A histidine that carries the phosphoryl group in HPr proteins sat in a loop at one edge of this binding site. The target was an HPr family phosphocarrier protein from Sediminispirochaeta, possibly just one domain of it, and the binder was a nanobody. All structures and effects on binding described here came from computation, not experiment.

Target sequence: MVERTAAIKNRAGIHVRPSGVIIGALNELPVDVRAESDGYEVELNSVMALLSLGLVAGDRVKLKIEGSEAQKYADQIVELFERRYDFPPKENTPQKE

Starting nanobody: QVQLVESGGGLVQPGGSLRLSCAASGSIFGIPVVGWYRQAPGKQRELVAHIRGLVRTGYADSVKGRFTISRDNAKNTVYLQMNSLKPEDTAVYYCNEISSAEQLDFGAPVDEEDSWGQGTQVTVSS

Predicted complex (target, then binder):
């Protein structure tokens, strides 16, 4: 088992679209991944499981990666969670009001 | 973009209960975190409760034990059950999505230029 921590960088968090990309990519890898945030842990075998964590920008998530090739894919899996999917916020909110 | 609409407010005596609803125009399932806020006259808007996913909840100390936030994806709605209401709970109540971990801190500054609904008035009078 390989453990990694990912920092969520997508500004809108891990909503349905990033969740679909992440789960789709994980299904192509010969690993089993569990994610844990603040004591809540799920097996990443479905979009619903990932969405149940409620991950938002700035969150840290611990990834527990299992399989004989877990080390090989660990950095790739972290990148999937840290990837920015929403470029840039359409509102372009000013720093000050 | 999903719109959130507040309802369920009203006039109630101290000790009473109300349940507020936050209904989404689209699927609320895709919104990772929803928060309930309130703003009393002359005061800043403040976060009172949040729900992450289905079951991860948090509460401001001023409402802990009295308020319960819940989420019903089948009804596309987030609820705030408010029990043991006090005059100091009088405010306009708003729901909104939360997109960052910094927004989850109780007492954190709230972005007044964010997209806010009309809210729902809760009045607790003796």
């Amino acid at each position: 088992m390989v453990e990694r921590t990912a920092a969520i960088k997508n500004r809108a968090g891990i909503h349905v679209r990033p969740s679909g990309v992440i789960i789709g990519a994980l299904n192509e890898l010969p690993v089993d991944v569990r994610a844990e945030s603040d004591g809540y842990e799920v097996e990443l075998n479905s979009v619903m499981a990932l969405l149940s964590l409620g991950l938002v920008a700035g969150d840290r998530v611990k990834l527990k990666i299992e399989g004989s090739e877990a080390q090989k894919y660990a950095d790739q899996i972290v990148e999937l969670f840290e990837r920015r999917y929403d470029f840039p916020p359409k509102e372009n909110t000013p720093q000050k009001e | 973009q999903v719109q959130l609409v507040e309802s369920g407010g009203g006039l109630v005596q101290p000790g009473g209960s109300l349940r507020l609803s936050c209904a989404a125009s689209g699927s609320i399932f895709g919104i990772p975190v929803v928060g309930w806020y309130r703003q009393a006259p002359g005061k800043q808007r403040e976060l009172v409760a949040h729900i992450r996913g289905l079951v991860r909840t948090g509460y401001a100390d001023s409402v802990k034990g009295r308020f319960t936030i819940s989420r019903d994806n089948a009804k596309n709605t987030v609820y705030l059950q408010m029990n043991s209401l006090k005059p100091e709970d009088t405010a306009v109540y708003y729901c909104n999505e939360i997109s960052s971990a910094e927004q989850l801190d109780f007492g954190a500054p709230v972005d007044e230029e964010d997209s806010w609904g009309q809210g729902t008035q809760v009045t607790v009078s003796s």

Numbering runs sequentially along each chain, with no antibody scheme. Every swap was made in the nanobody, on the best design so far, which I call the reference.

The first mutant was R56K, in CDR2. The arginine lay against target S37 and Y40, hydrogen-bonded to S37 and the L53 backbone, and formed a salt bridge with D38. The predicted call was worse binding. Lysine kept target Y40 and the L53 bond but let go of S37 and D38. Charge alone was apparently insufficient, since a single amine cannot span as many partners as a guanidinium.

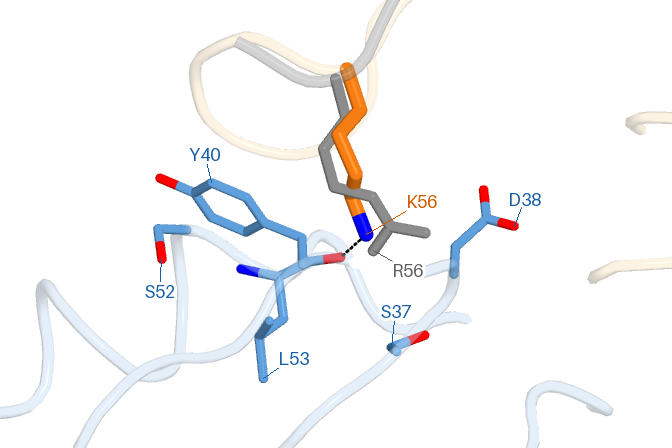
R56K beside target S37, D38, Y40 and L53, with the old side chain gray, the new one orange and target residues blue. Throughout, dashed lines are the polar contacts of just the one model drawn; some don't hold up in repeat predictions, and the text doesn't count them.

L104E changed a CDR3 leucine that only grazed target V56. With it in place, modelled binding was far weaker than for the reference, and no reliable complex emerged. So slight a contact does not explain that, though the leucine may have supported its own loop.

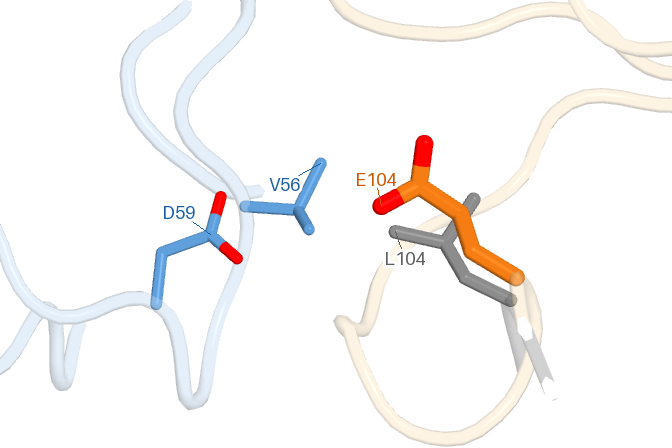
L104E with target V56 and D59.

G58N and S100A came together. Binder G58, in CDR2, had no lasting contact with the target, while S100, in CDR3, rested on target A57. The calculation suggested essentially unchanged binding. The asparagine found no partner, the alanine just brushed target V56 and A57, and binder R56 added a hydrogen bond to the target S37 backbone. Neither swap was kept.

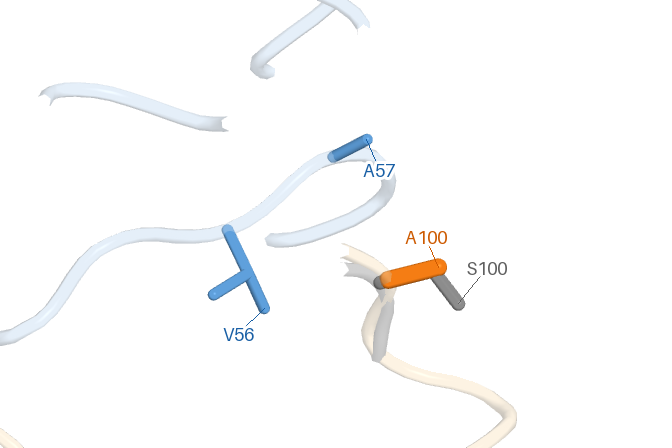
S100A with target V56 and A57.

S100K replaced the same serine on target A57 with a long, charged side chain. For predicted binding, it was inconsequential. Lysine skimmed target V56 and A57 much as alanine had, and the same extra R56 bond appeared. The position seemed tolerant, probably because its side chain was largely exposed.

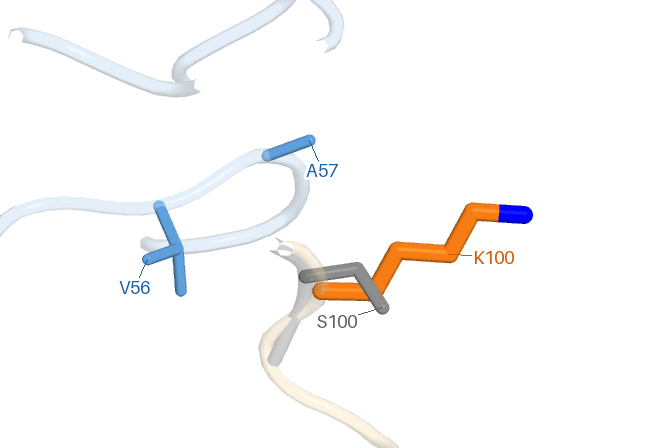
S100K near target V56 and A57.

F29L, in CDR1, exchanged a phenylalanine that leaned on target M48, a helix residue. Predicted binding moved upward, and this mutant became the reference. Leucine still met M48, so the contacts gave no clear reason, though a smaller hydrophobe may have fitted more comfortably.

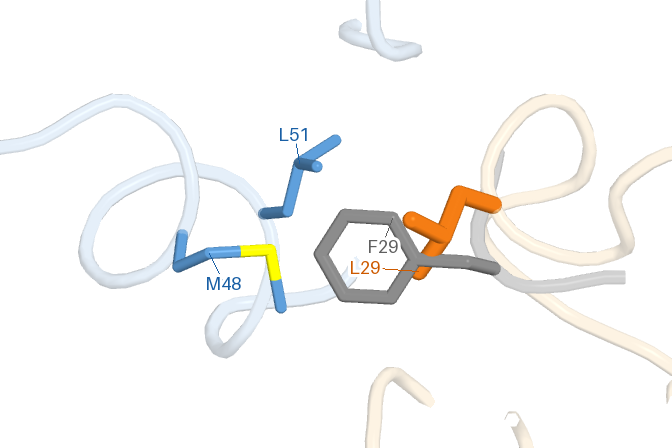
F29L with target M48 and L51.

S99K and S100N altered neighbours in CDR3. Binder S99 made a backbone-to-backbone hydrogen bond with target A57, and S100 lay against that same alanine. The computed verdict was better binding, and both swaps were carried forward. Both contacts persisted, as one might expect of a main-chain bond at least. Nothing new accounted for the gain, and I could not assign it to either swap.

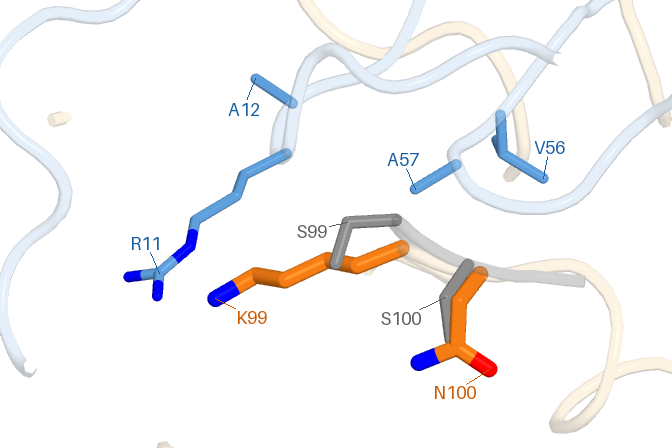
S99K and S100N with target R11, A12, V56 and A57.

G30S and V33A were both in CDR1, where the glycine lightly touched target H15 and the valine sat against target G54 and V56. With the pair in place, predicted binding was stronger, making this the new reference. Serine still grazed H15 and alanine only skimmed V56, but their neighbours rearranged. Binder L29 moved from target M48 to V16, P32 gained target G13, and R52 closed onto target G54. Trimming the valine may have let the loop settle, although the serine could equally have contributed.

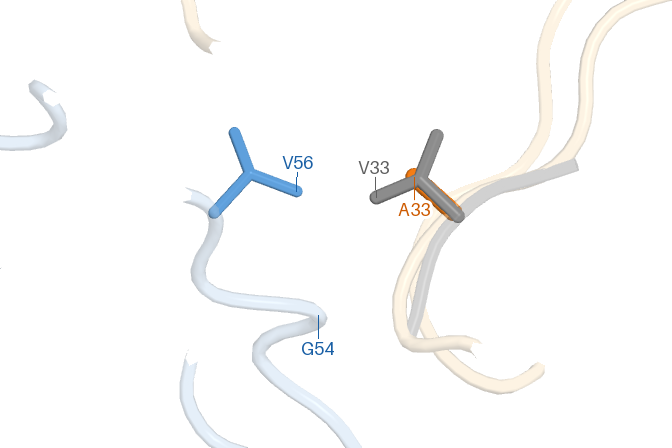
V33A with target G54 and V56.

The next mutant combined S30N with P32D. Binder S30 brushed target H15, while P32 nestled among target G13, H15 and G54. The model suggested much poorer binding. Asparagine grazed target H15 and V16, and aspartate hydrogen-bonded to the I14 backbone while touching G54 and L55. However, binder L29 lost both its packing and a backbone hydrogen bond with target V16, and R52 eased off target G54. The new polar bond probably could not repay a disturbed CDR1.

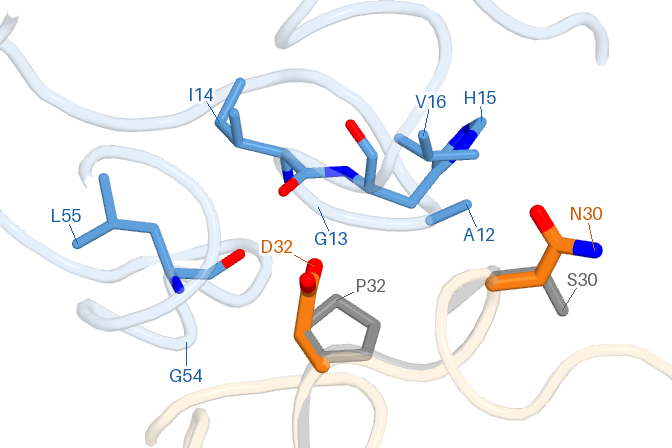
P32D and S30N with target A12 through V16, G54 and L55.

S30G restored the glycine near target H15, and came with I98P at a CDR3 isoleucine that just reached target V56. For predicted binding, the combination was very harmful. Glycine still skimmed H15, but proline made no lasting contact. Binder L29 and R52 lost their packing against target V16 and G54, and R56 lost its bond to the target S37 backbone. Since earlier references had tolerated G30, I suspected proline of distorting the base of CDR3, but the swaps were not separated.

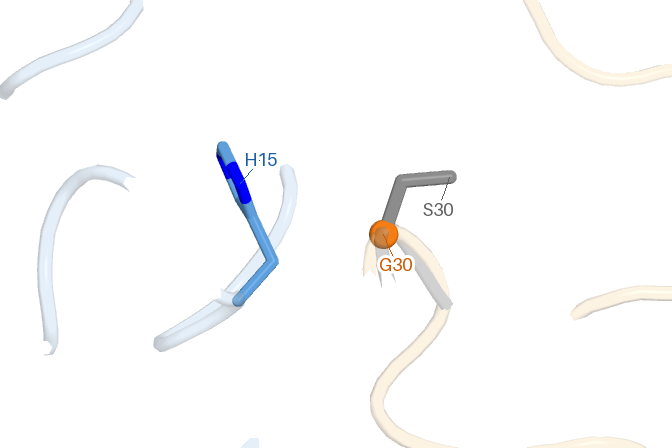
S30G beside target H15.

L29M and P32M replaced the leucine holding target V16 and the proline against target G13, H15 and G54. Computed binding went downward. Binder M29 left V16 and only grazed target M48, while M32 kept target H15 and G54 but traded G13 for L51. Binder R52 again lost its packing on target G54. Both replacements were hydrophobic, so shape and rigidity probably mattered here too.

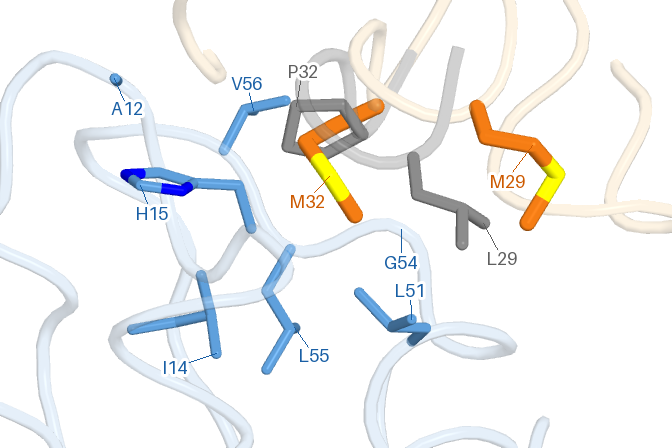
P32M and L29M with target A12, I14, H15, L51 and G54 through V56.

I98E was paired with A101F in CDR3. The isoleucine had its marginal contact with target V56, and the alanine bonded backbone-to-backbone with target A57 while lying over G58 and D59. The prediction was worse binding. Both new residues kept those contacts, but binder R52 lost a salt bridge to target D38. The ring may have crowded that corner, or the glutamate may have been unwelcome near an acidic surface.

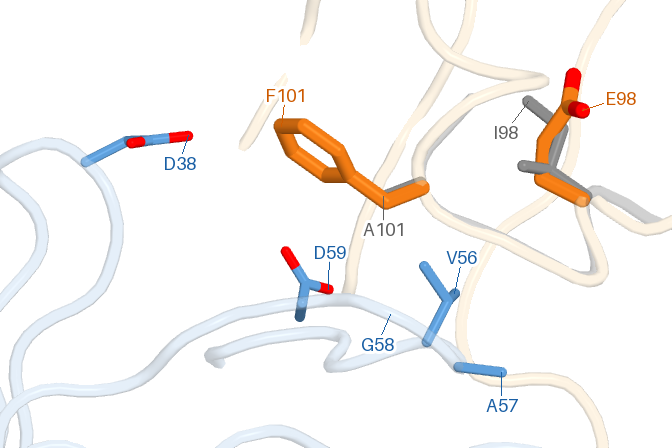
A101F and I98E with target D38 and V56 through D59.

R56K was then tried on the current reference, where the arginine hydrogen-bonded to target S37 and L53, lay against both and Y40, and paired with D38. With lysine in place, modelled binding was far weaker. This time it retained the salt bridge and the S37 side-chain bond, and binder L54 gained target S52. Yet the S37 backbone bond went, binder R52 lost its bond to target G54, and L29 came off target V16. Arginine seemed to hold the wider interface in register.

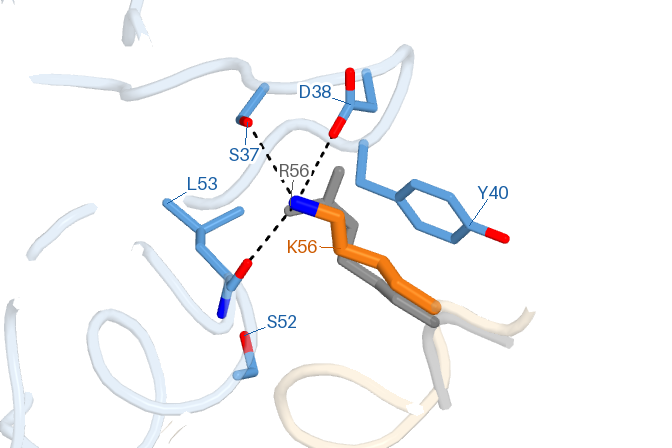
R56K with target S37, D38, Y40, S52 and L53.

A33W and A101W put tryptophans in place of the alanine grazing target V56 and the one lying along target A57, G58 and D59. The calculation suggested much poorer binding and gave no trustworthy placement of the nanobody. Either indole could have been too bulky for such a close approach.

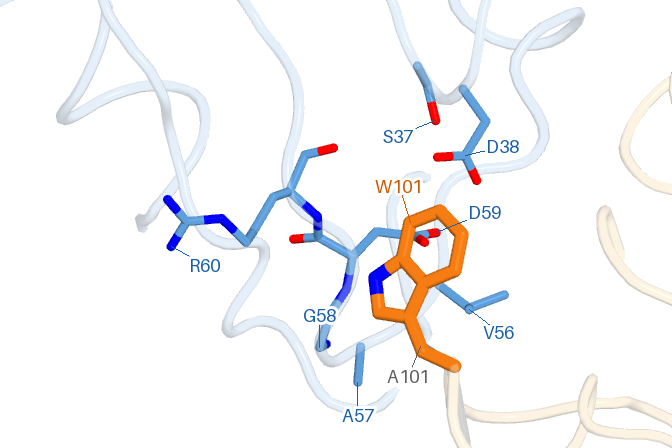
A101W, overlaid on the reference pose, with target S37, D38 and V56 through R60.

G53D changed a CDR2 glycine that lightly touched target L51, S52 and G54. For predicted binding, it was severely harmful, leaving no dependable pose. There was probably little room for a side chain, especially a carboxylate facing carbonyls at the end of a target helix. The loop may also have needed glycine's backbone freedom.

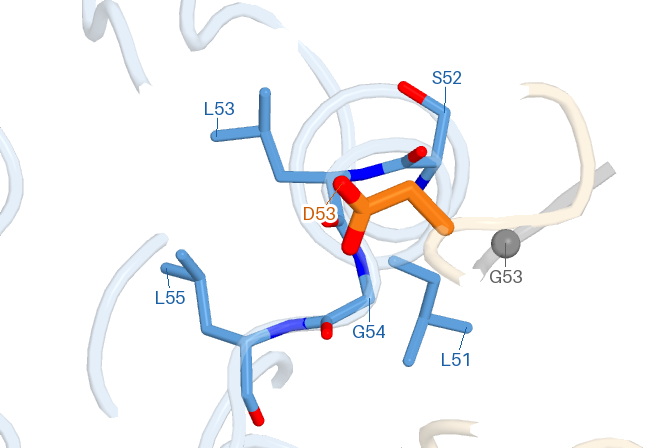
G53D, overlaid on the reference pose, with target L51 through L55.

P32H and R56K together replaced the proline beside target G13, H15 and G54 and the arginine spanning target S37, D38, Y40 and L53. Predicted binding fell steeply, and the complex could not be modelled with confidence. R56K alone had already been very costly, so this said little about histidine.

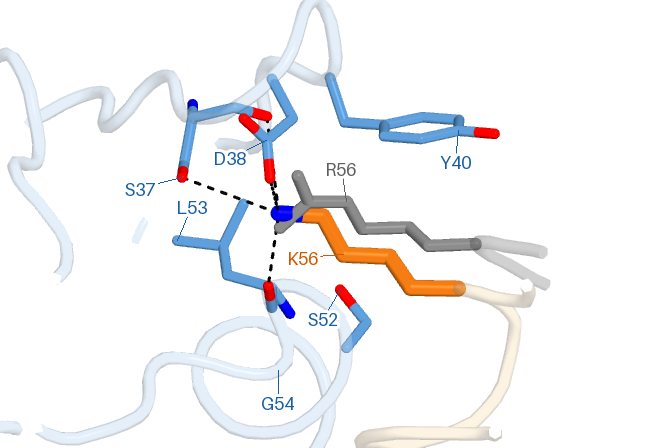
R56K with target S37, D38, Y40 and S52 through G54.

L54M and R56P, both in CDR2, changed a leucine skimming target S52 and that same well-connected arginine. The computed call was far worse binding. Methionine grazed S52 as before, but proline held nothing steadily, and binder L29 again lost target V16. Removing the arginine's network was the likeliest cause.

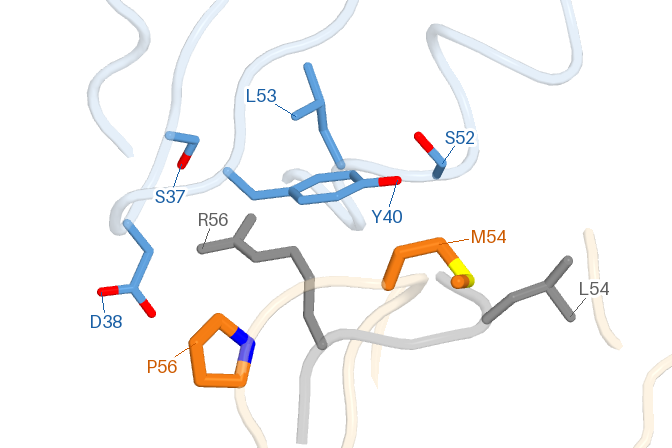
R56P and L54M with target S37, D38, Y40, S52 and L53.

The best design overall therefore carried F29L, G30S, V33A, S99K and S100N. It had a confidently modelled interface and was predicted to bind far better than the starting nanobody.

Final nanobody: QVQLVESGGGLVQPGGSLRLSCAASGSILSIPAVGWYRQAPGKQRELVAHIRGLVRTGYADSVKGRFTISRDNAKNTVYLQMNSLKPEDTAVYYCNEIKNAEQLDFGAPVDEEDSWGQGTQVTVSS

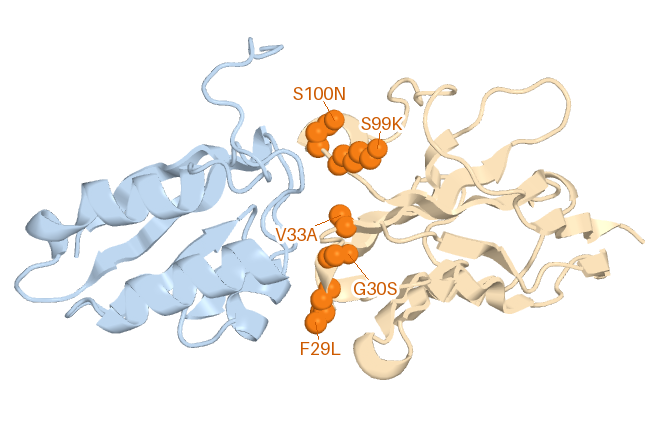
The whole final complex, with the target pale blue, the binder pale orange and side chains that differ from the start as orange spheres.

Taken together, the predictions favored arginine at binder position 56, reaching target S37, D38, Y40 and L53. Alongside it, R52 paired with target D38 and D59 and bonded to the G54 backbone, though it was never swapped. In CDR1 they favored leucine at 29 against target V16 and proline at 32 against target G13, H15 and G54, with serine at 30 and alanine at 33 as a pair. CDR3 held target A57 through the backbones of binder 99 and 101, doing best with K99, N100 and a small A101, while position 100 accepted varied side chains.

The predictions argued against lysine at binder 56 and acids at 53 or 104. With less certainty, because the swaps came in pairs, they also disfavored proline at 56, replacing P32 or I98, and aromatic bulk at 33 or 101. Even residues that hardly met the target, such as binder G53 and L104, appeared worth keeping.